# Side-chain changes in a nanobody against an ABM domain protein

The target is an ABM domain-containing protein from Gammaproteobacteria: MIIVKGSFPIKEDEQPDALALVQALASASRGERGCLAYEVYLQADAPRVIMVWQQWSNLDALEIHFGSEHVGAFLDAIPDMIDGDVTSARFDVSSMDGDPIVEEVGEIVPMVLADNIILH

The binder is a nanobody (VHH) that starts as: QVKLEESGGGLVQAGGSLRLSCAASERSVIRITTAWFRQAPGAEREFVAVIGYFDGRTYYADSVKGRFTISRDNAKVTVYLQMNNLKREDTAVYFCAVDLGFDIQTNPEYYNYWGQGTQVTVSS

Co-folded model of the target and the binder:
Amino acid sequence: MIIVKGSFPIKEDEQPDALALVQALASASRGERGCLAYEVYLQADAPRVIMVWQQWSNLDALEIHFGSEHVGAFLDAIPDMIDGDVTSARFDVSSMDGDPIVEEVGEIVPMVLADNIILH
Amino acid sequence: QVKLEESGGGLVQAGGSLRLSCAASERSVIRITTAWFRQAPGAEREFVAVIGYFDGRTYYADSVKGRFTISRDNAKVTVYLQMNNLKREDTAVYFCAVDLGFDIQTNPEYYNYWGQGTQVTVSS
């Protein structure tokens, strides 16, 4: 199982339109084979920051997702609305033994980090 | 199924220039974090350059900084590596790779999709 977390800081005057784009992306993505969850959140202290929480059954499902027309449409529309650094994390969950999926939410898991992760 | 295809390799004299191209079978895939790696015979695959997902953010290995430029076309269908002032130590097979994520990544283990490679040979 693969978990993907993304954070999108949005221009204050673009936030409602950006949220609509992210919600459309989430709605289309939930219809994909292998999408186990695709949830949209606002950062409580900074609602201009939109967070997505994604769960995918395997890497092949995530590959098909990134190649989809609805991701392409999102990528065409969102860049002019961004204000700040887009960040993400991908977690490869190889074991589910005894651990609730909720405990992995919101953690930055360094086991997917290389020696050299450069955020700009 | 994502397929990556490199082109533009060849034989060039030291101090010369080449431009490599990377094309993806799926348009939106090449718009994600895309990198160039290289491998000389008997060596490990090493990072060369990466272009980020948003704003075209770029990062370069120290050995190529100031000589190489990674770019993406306006249609987001091709990633280029412009290689200037080539040196004999730049001789390698050059690989295009895509990471299914948003972060700048320099470790080859994070890249899920790889092209077949294109040979670059720099002669004296």

Residues are numbered sequentially along each chain, without an antibody scheme. All structures and outcomes here are computed predictions, and none is measured.

The target site spans helices bearing Glu63, Phe66, Leu75 and Asp76, strands bearing Phe8, Ser88 and Arg90, and a loop bearing Ile82, Asp85 and Val86. The nanobody's CDR1 meets the helices, CDR2 reaches Leu75 and the loop, and CDR3 touches both strands and helices. Each variant is built on and compared with the working design, the best so far.

## R31Y/F54Y/R57K/T106I

R31Y/F54Y/R57K/T106I ranks lower than the starting design and is set aside. Binder Arg31 and Arg57 had formed salt bridges with target Asp76 and Asp85, Phe54 had packed against Ile82 and Val86, and Thr106 had no lasting contact. The variant cannot be placed reliably, so its contacts are unknown and no single change can be blamed.

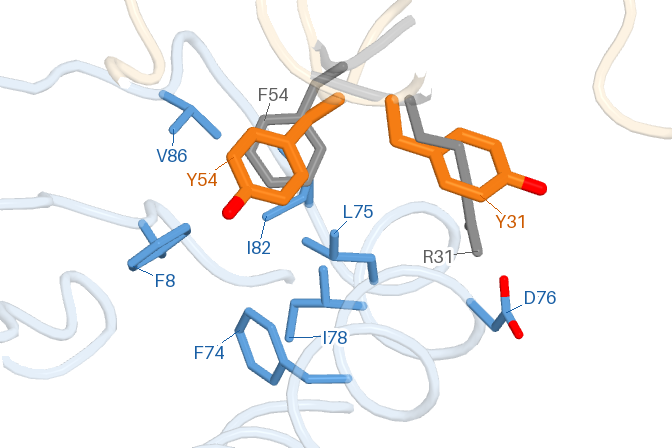
F54Y and R31Y near target Leu75, Asp76, Ile82 and Val86, with old side chains gray, new ones orange and target residues blue. Only one of the repeated predictions is pictured each time, with dashes for its possible hydrogen bonds; the description keeps to bonds found in a majority of the models.

## F54V

F54V improves predicted binding and becomes the working design. The smaller CDR2 side chain keeps target Ile82 and Val86 and adds Phe8 and Ile78 as the pose shifts. Binder Asp55 gains a hydrogen bond to the Val86 backbone, although it also nears the like charge of Asp85, and binder Phe102 leaves Val86. A compact hydrophobic group probably lets the loop settle better into this patch.

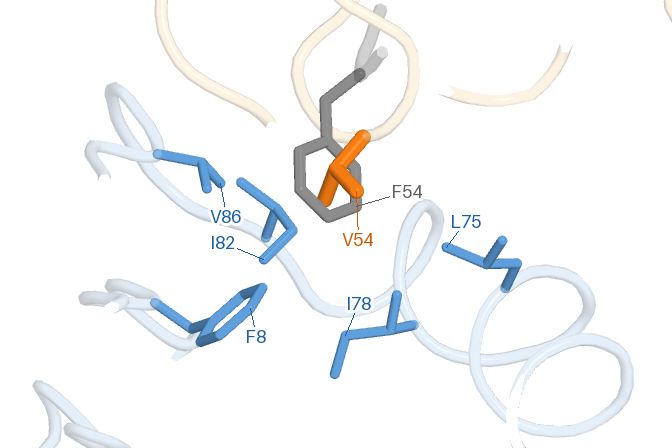
F54V among target Phe8, Leu75, Ile78, Ile82 and Val86.

## G101E

G101E ranks higher and is carried forward. In CDR3, glycine only grazed target Phe66 and Ser88, whereas glutamate hydrogen-bonds to the backbone of Arg90. The benefit may come from this added polar contact with the strand, or from replacing a very flexible residue.

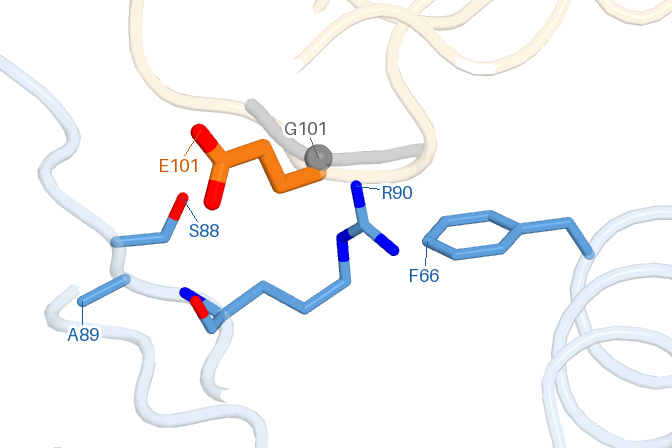
G101E beside target Phe66, Ser88, Ala89 and Arg90.

## S28N/I32L

S28N/I32L is superior by the score, and both CDR1 changes are kept. Binder Ser28 has no persistent contact by this stage, but asparagine hydrogen-bonds to the backbone of target Phe66 and Ser68 and packs against Leu75. Leu32 rests on Phe66 as isoleucine did.

Elsewhere, binder Arg27 pairs with Asp76 and Tyr53 bonds to the Leu75 backbone, while Glu101 loses its bond to Arg90. The longer amide at 28 is a plausible source of the gain, but it is not tested alone.

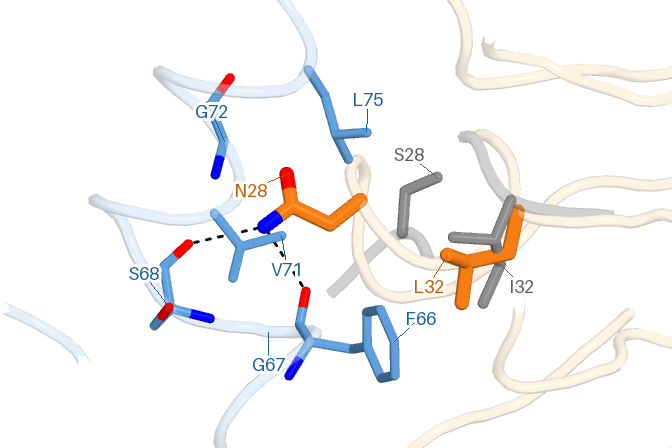
S28N and I32L near target Phe66, Ser68 and Leu75, with the old binder laid onto the new pose.

## L32H/V54Y/R57Q/N112S

With L32H/V54Y/R57Q/N112S, predicted binding is sharply reduced, and the variant is dropped. No trustworthy pose emerges. The changes put polar rings where binder Leu32 and Val54 met hydrophobic surfaces, remove the charge that paired with target Asp85, and shorten the side chain that bonded to target Arg90. Any of these could contribute.

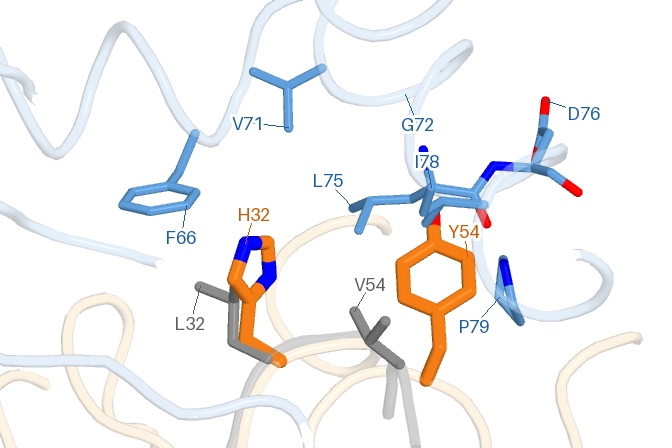
V54Y and L32H near target Phe66, Leu75, Ile78 and Pro79, with the variant laid onto the earlier design's pose.

## V54L

V54L leaves predicted binding essentially unchanged, so valine stays. Leucine still touches target Phe8 and Val86 but gives up Ile78 and Ile82. The patch seems to accept either aliphatic shape, even with less extensive contact.

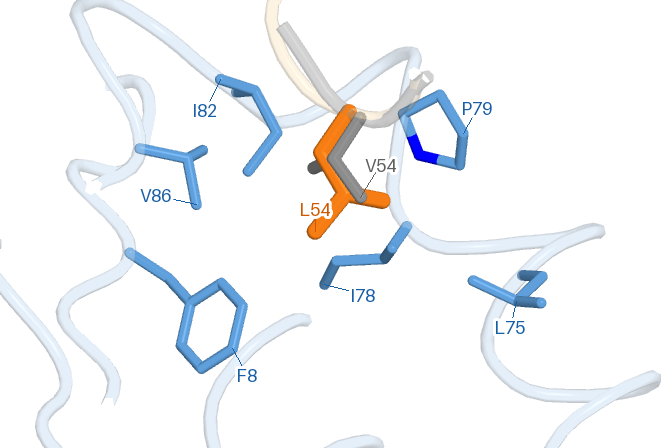
V54L among target Phe8, Ile78, Ile82 and Val86.

## R31K/V54F/D99E/N112Y

R31K/V54F/D99E/N112Y ranks worse and is not adopted. Binder Lys31 preserves arginine's contacts, and Phe54 covers the same target patch plus Pro79. In CDR3, Glu99 loses aspartate's salt bridge to target Arg90, while Tyr112 trades a hydrogen bond to Arg90 for contacts with Leu59 and Glu63.

Although binder Glu101 picks up Arg90, the loss of its earlier partners may be costly. So may the return of phenylalanine at 54, where binder Asp55 again lacks its bond to Val86.

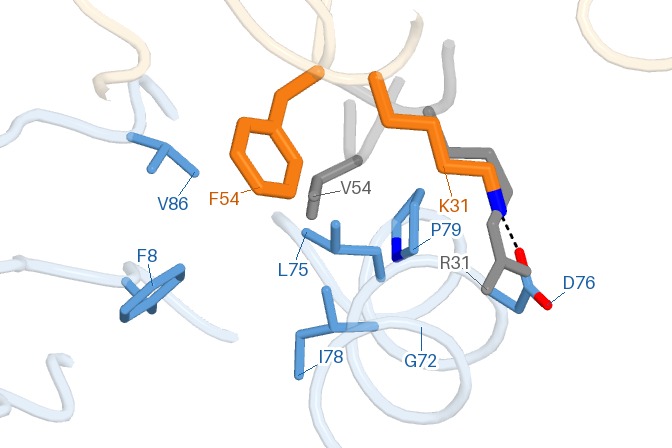
V54F and R31K near target Phe8, Leu75, Asp76, Pro79 and Val86.

## Y53L

Y53L ranks about level with the working design, which keeps tyrosine. Leucine in CDR2 retains packing on target Pro79 but loses both the packing and the hydrogen bond at Leu75. Binder Val54 also sheds much of its packing, while Arg57 gains a bond to the target Gly84 backbone. The contacts do not readily explain why these losses cost so little.

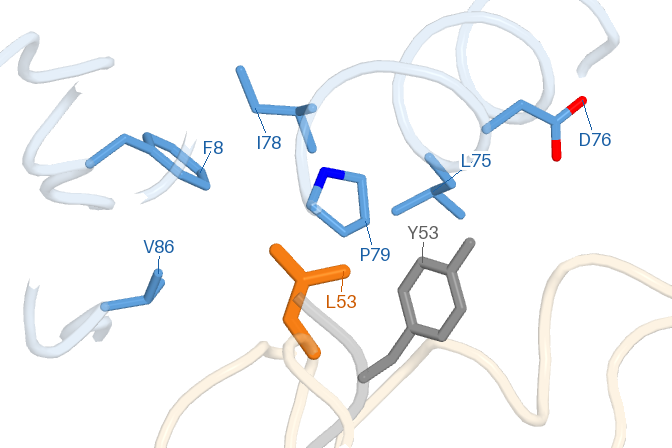
Y53L near target Leu75, Ile78 and Pro79.

## L32M/F102Y

L32M/F102Y is far inferior by the score and is discarded. Binder Leu32 had packed on target Phe66, and Phe102 had sat among Phe8, Phe66, Phe74 and Leu75. The variant has no dependable pose. A hydroxyl is expensive to bury without a partner, which makes Tyr102 a reasonable suspect, though the flexible methionine cannot be excluded.

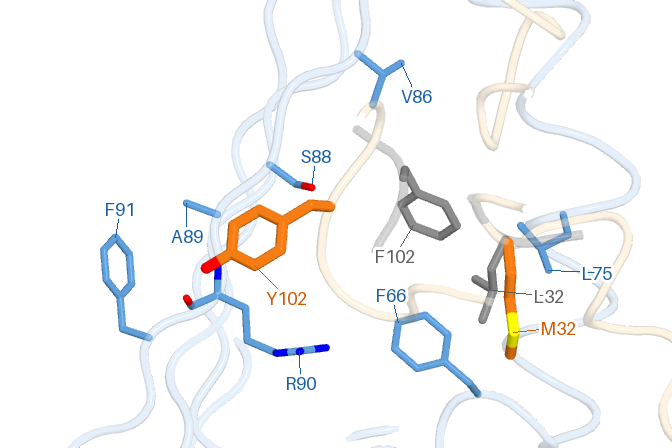
F102Y and L32M near target Phe66, Leu75, Val86 and Ser88, with the variant laid onto the earlier design's pose.

## R27G/R57G

R27G/R57G ranks much lower, and both arginines stay. Binder Arg27 had paired with target Asp76, while Arg57 had paired with Asp85 and bonded to the Val86 backbone. Neither glycine holds a contact, and binder Val54 slips off Phe8 and Ile78. Removing both charges while making both loops more flexible may explain the large decline.

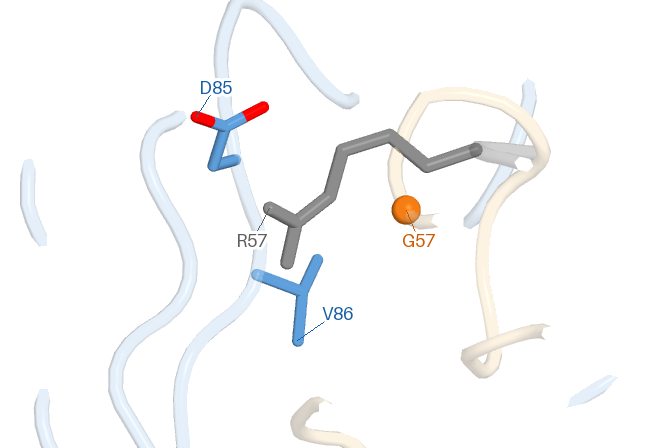
R57G beside target Asp85 and Val86.

## L32F/R57M/E101L/Y113V

Predicted binding is reduced by L32F/R57M/E101L/Y113V, so the working design stands. Binder Phe32 adds target Leu75 to its Phe66 contact, and Leu101 exchanges a hydrogen bond to Ser88 for packing along Ser88, Ala89 and Arg90. However, Met57 loses hold of Asp85 and Val86, and Val113 cannot replace tyrosine's hydrogen bond to Glu63. The added hydrophobic contact apparently fails to repay the combined losses.

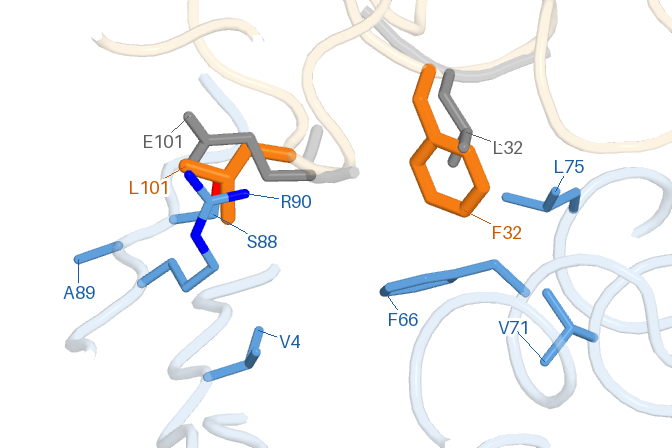
E101L and L32F near target Phe66, Leu75, Ser88, Ala89 and Arg90.

## V29F

V29F ranks better and joins the working design. Valine at this CDR1 position made no stable contact, whereas phenylalanine reaches target Glu63 and Phe66. Binder Leu100 regains a backbone hydrogen bond to Arg90, and Arg27 loses its salt bridge with Asp76. The ring probably helps by covering helix surface that valine was too short to reach.

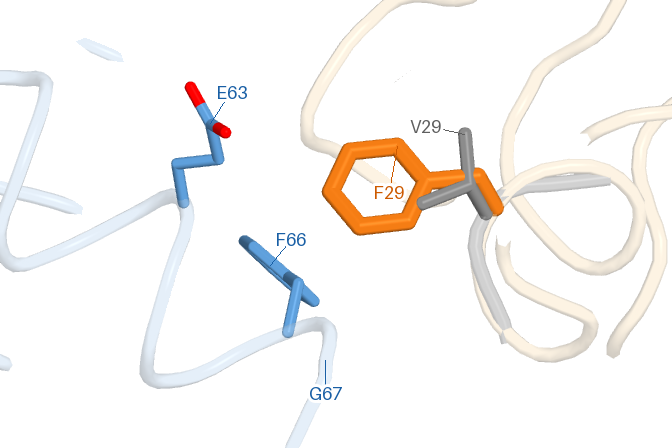
V29F beside target Glu63, Phe66 and Gly67.

## Q105P

Q105P ranks far worse and is left behind. Neither residue at this CDR3 position makes steady contact with the target, yet the interface rearranges: binder Val54 leaves Phe8 and Ile78, and Phe102 picks up Val86 and Ser88. Proline restricts the backbone and lacks an amide hydrogen, so an altered loop shape is a likely, indirect cause.

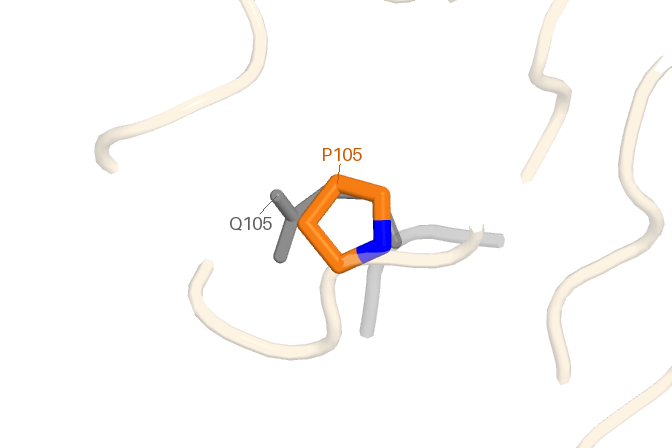
Q105P, with no target residue close enough to be drawn.

## F29H/R31K/D103A/N112D

F29H/R31K/D103A/N112D greatly reduces predicted binding and is not kept. Binder His29 stays on target Phe66 but swaps packing on Glu63 for a bond to its backbone. Lys31 holds Asp76 but leaves Leu75, and Ala103 loses aspartate's side-chain bond to the Ser88 backbone.

Binder Asp112 forms a salt bridge with target Arg90, while Asp99 loses its own. The acids may compete for the same partner, although the other changes prevent a firm attribution.

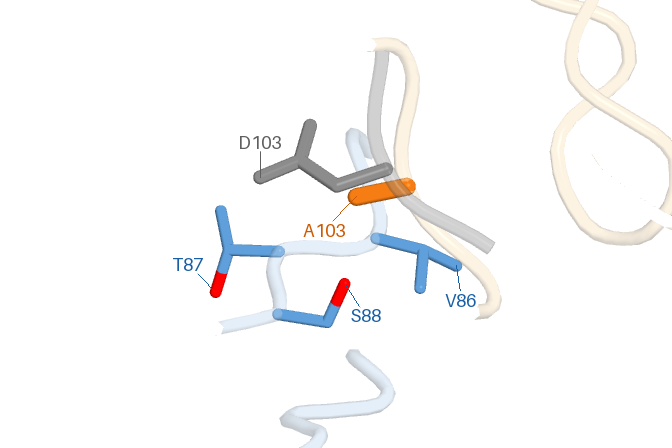
D103A beside target Val86, Thr87 and Ser88.

## R31K

R31K alone ranks about the same, and arginine remains for now. Lysine reproduces both the packing on target Leu75 and the salt bridge with Asp76. Either long, positive side chain appears adequate, which suggests that the earlier declines involving R31K arose from its companions.

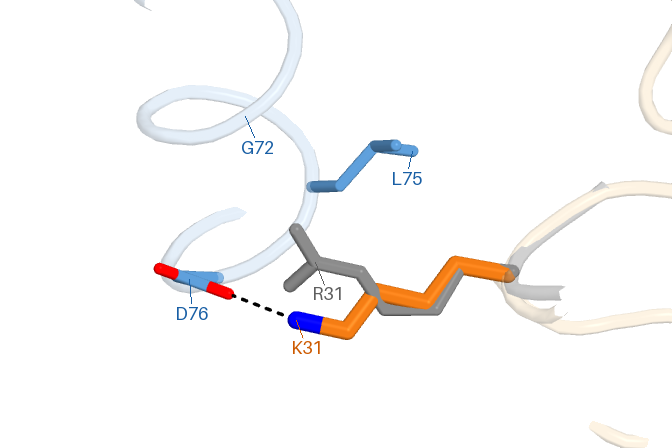
R31K near target Gly72, Leu75 and Asp76.

## Y53L/R57N

Predicted binding is about unchanged with Y53L/R57N, and the pair is not taken up. Binder Leu53 leaves target Leu75 and Pro79 for Phe8 and Val86, which Val54 vacates. Asn57 only brushes Val86 and has no salt bridge to Asp85, but binder Arg27 regains Asp76. The Asp85 bridge thus seems dispensable in this setting, perhaps because other contacts compensate.

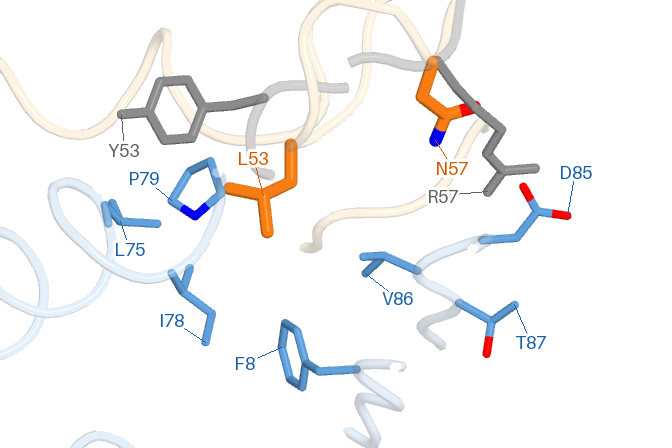
Y53L and R57N near target Phe8, Leu75, Pro79, Asp85 and Val86.

## R31K/G52N/E101N/D103A

R31K/G52N/E101N/D103A ranks higher and becomes the working design. Binder Lys31 keeps arginine's contacts, and Asn52 lightly touches target Val86, where glycine had no steady contact. Asn101 retains the hydrogen bond to Ser88 and adds packing there, while Ala103 largely lets go of the strand. Binder Arg27 recovers Asp76, but Val54, Leu100 and Phe102 each lose some packing.

These contacts do not clearly explain the gain. Removing acidic side chains may help against an acidic target, but only R31K has been tested alone, and it was neutral.

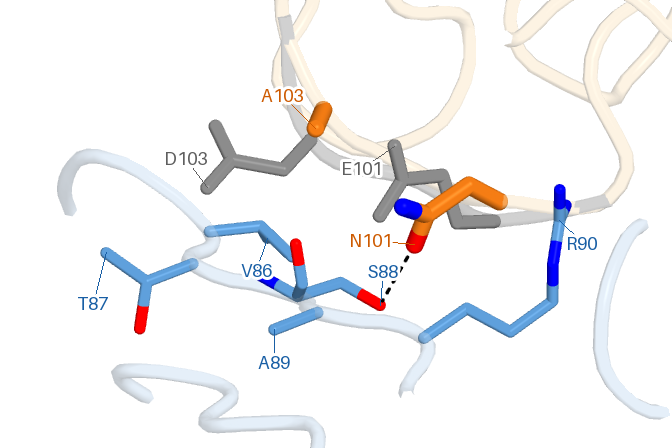
E101N and D103A along target Val86 to Arg90.

## The final design

The last variant is the best overall, ranking far above the start with a confidently predicted interface. Its sequence is: QVKLEESGGGLVQAGGSLRLSCAASERNFIKLTTAWFRQAPGAEREFVAVINYVDGRTYYADSVKGRFTISRDNAKVTVYLQMNNLKREDTAVYFCAVDLNFAIQTNPEYYNYWGQGTQVTVSS

Relative to the start, it carries S28N/V29F/R31K/I32L/G52N/F54V/G101N/D103A.

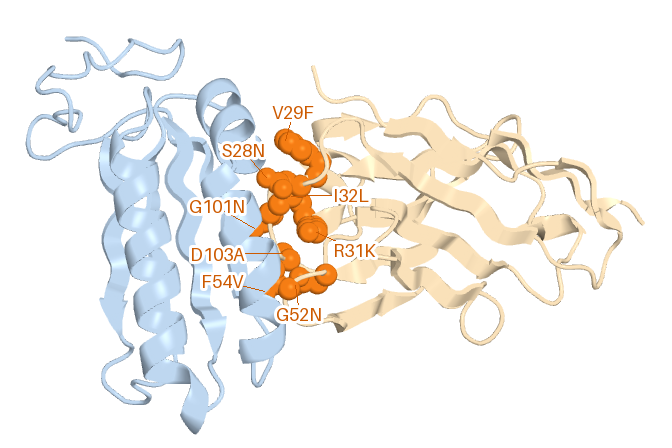
The final complex, with the target pale blue, the binder pale orange and side chains that differ from the start shown as orange spheres.

## What this target wants

The predictions favor hydrophobic cover around target Phe66, supplied by binder Phe29, Leu32, Leu100 and Phe102. At the Phe8, Ile82 and Val86 patch, they favor an aliphatic residue at binder position 54: valine outranks phenylalanine, and leucine matches valine.

Around this core, the favored design has polar partners for the target. Binder Asn28 bonds to the backbone at Phe66 and Ser68, a polar residue at 101 meets the Ser88 strand, and Tyr113 bonds to Glu63. Binder Asp99 and Asn112 hold Arg90, and either lysine or arginine at 31 pairs with Asp76. Binder Tyr53 and Arg57 make good contacts but can be replaced together without predicted loss.

The clearest thing to avoid is proline at binder position 105, despite its lack of direct contact. Evidence from combined changes also argues against paired glycines at 27 and 57, tyrosine at 54 or 102, histidine at 29 or 32, and disturbing the partners of target Arg90.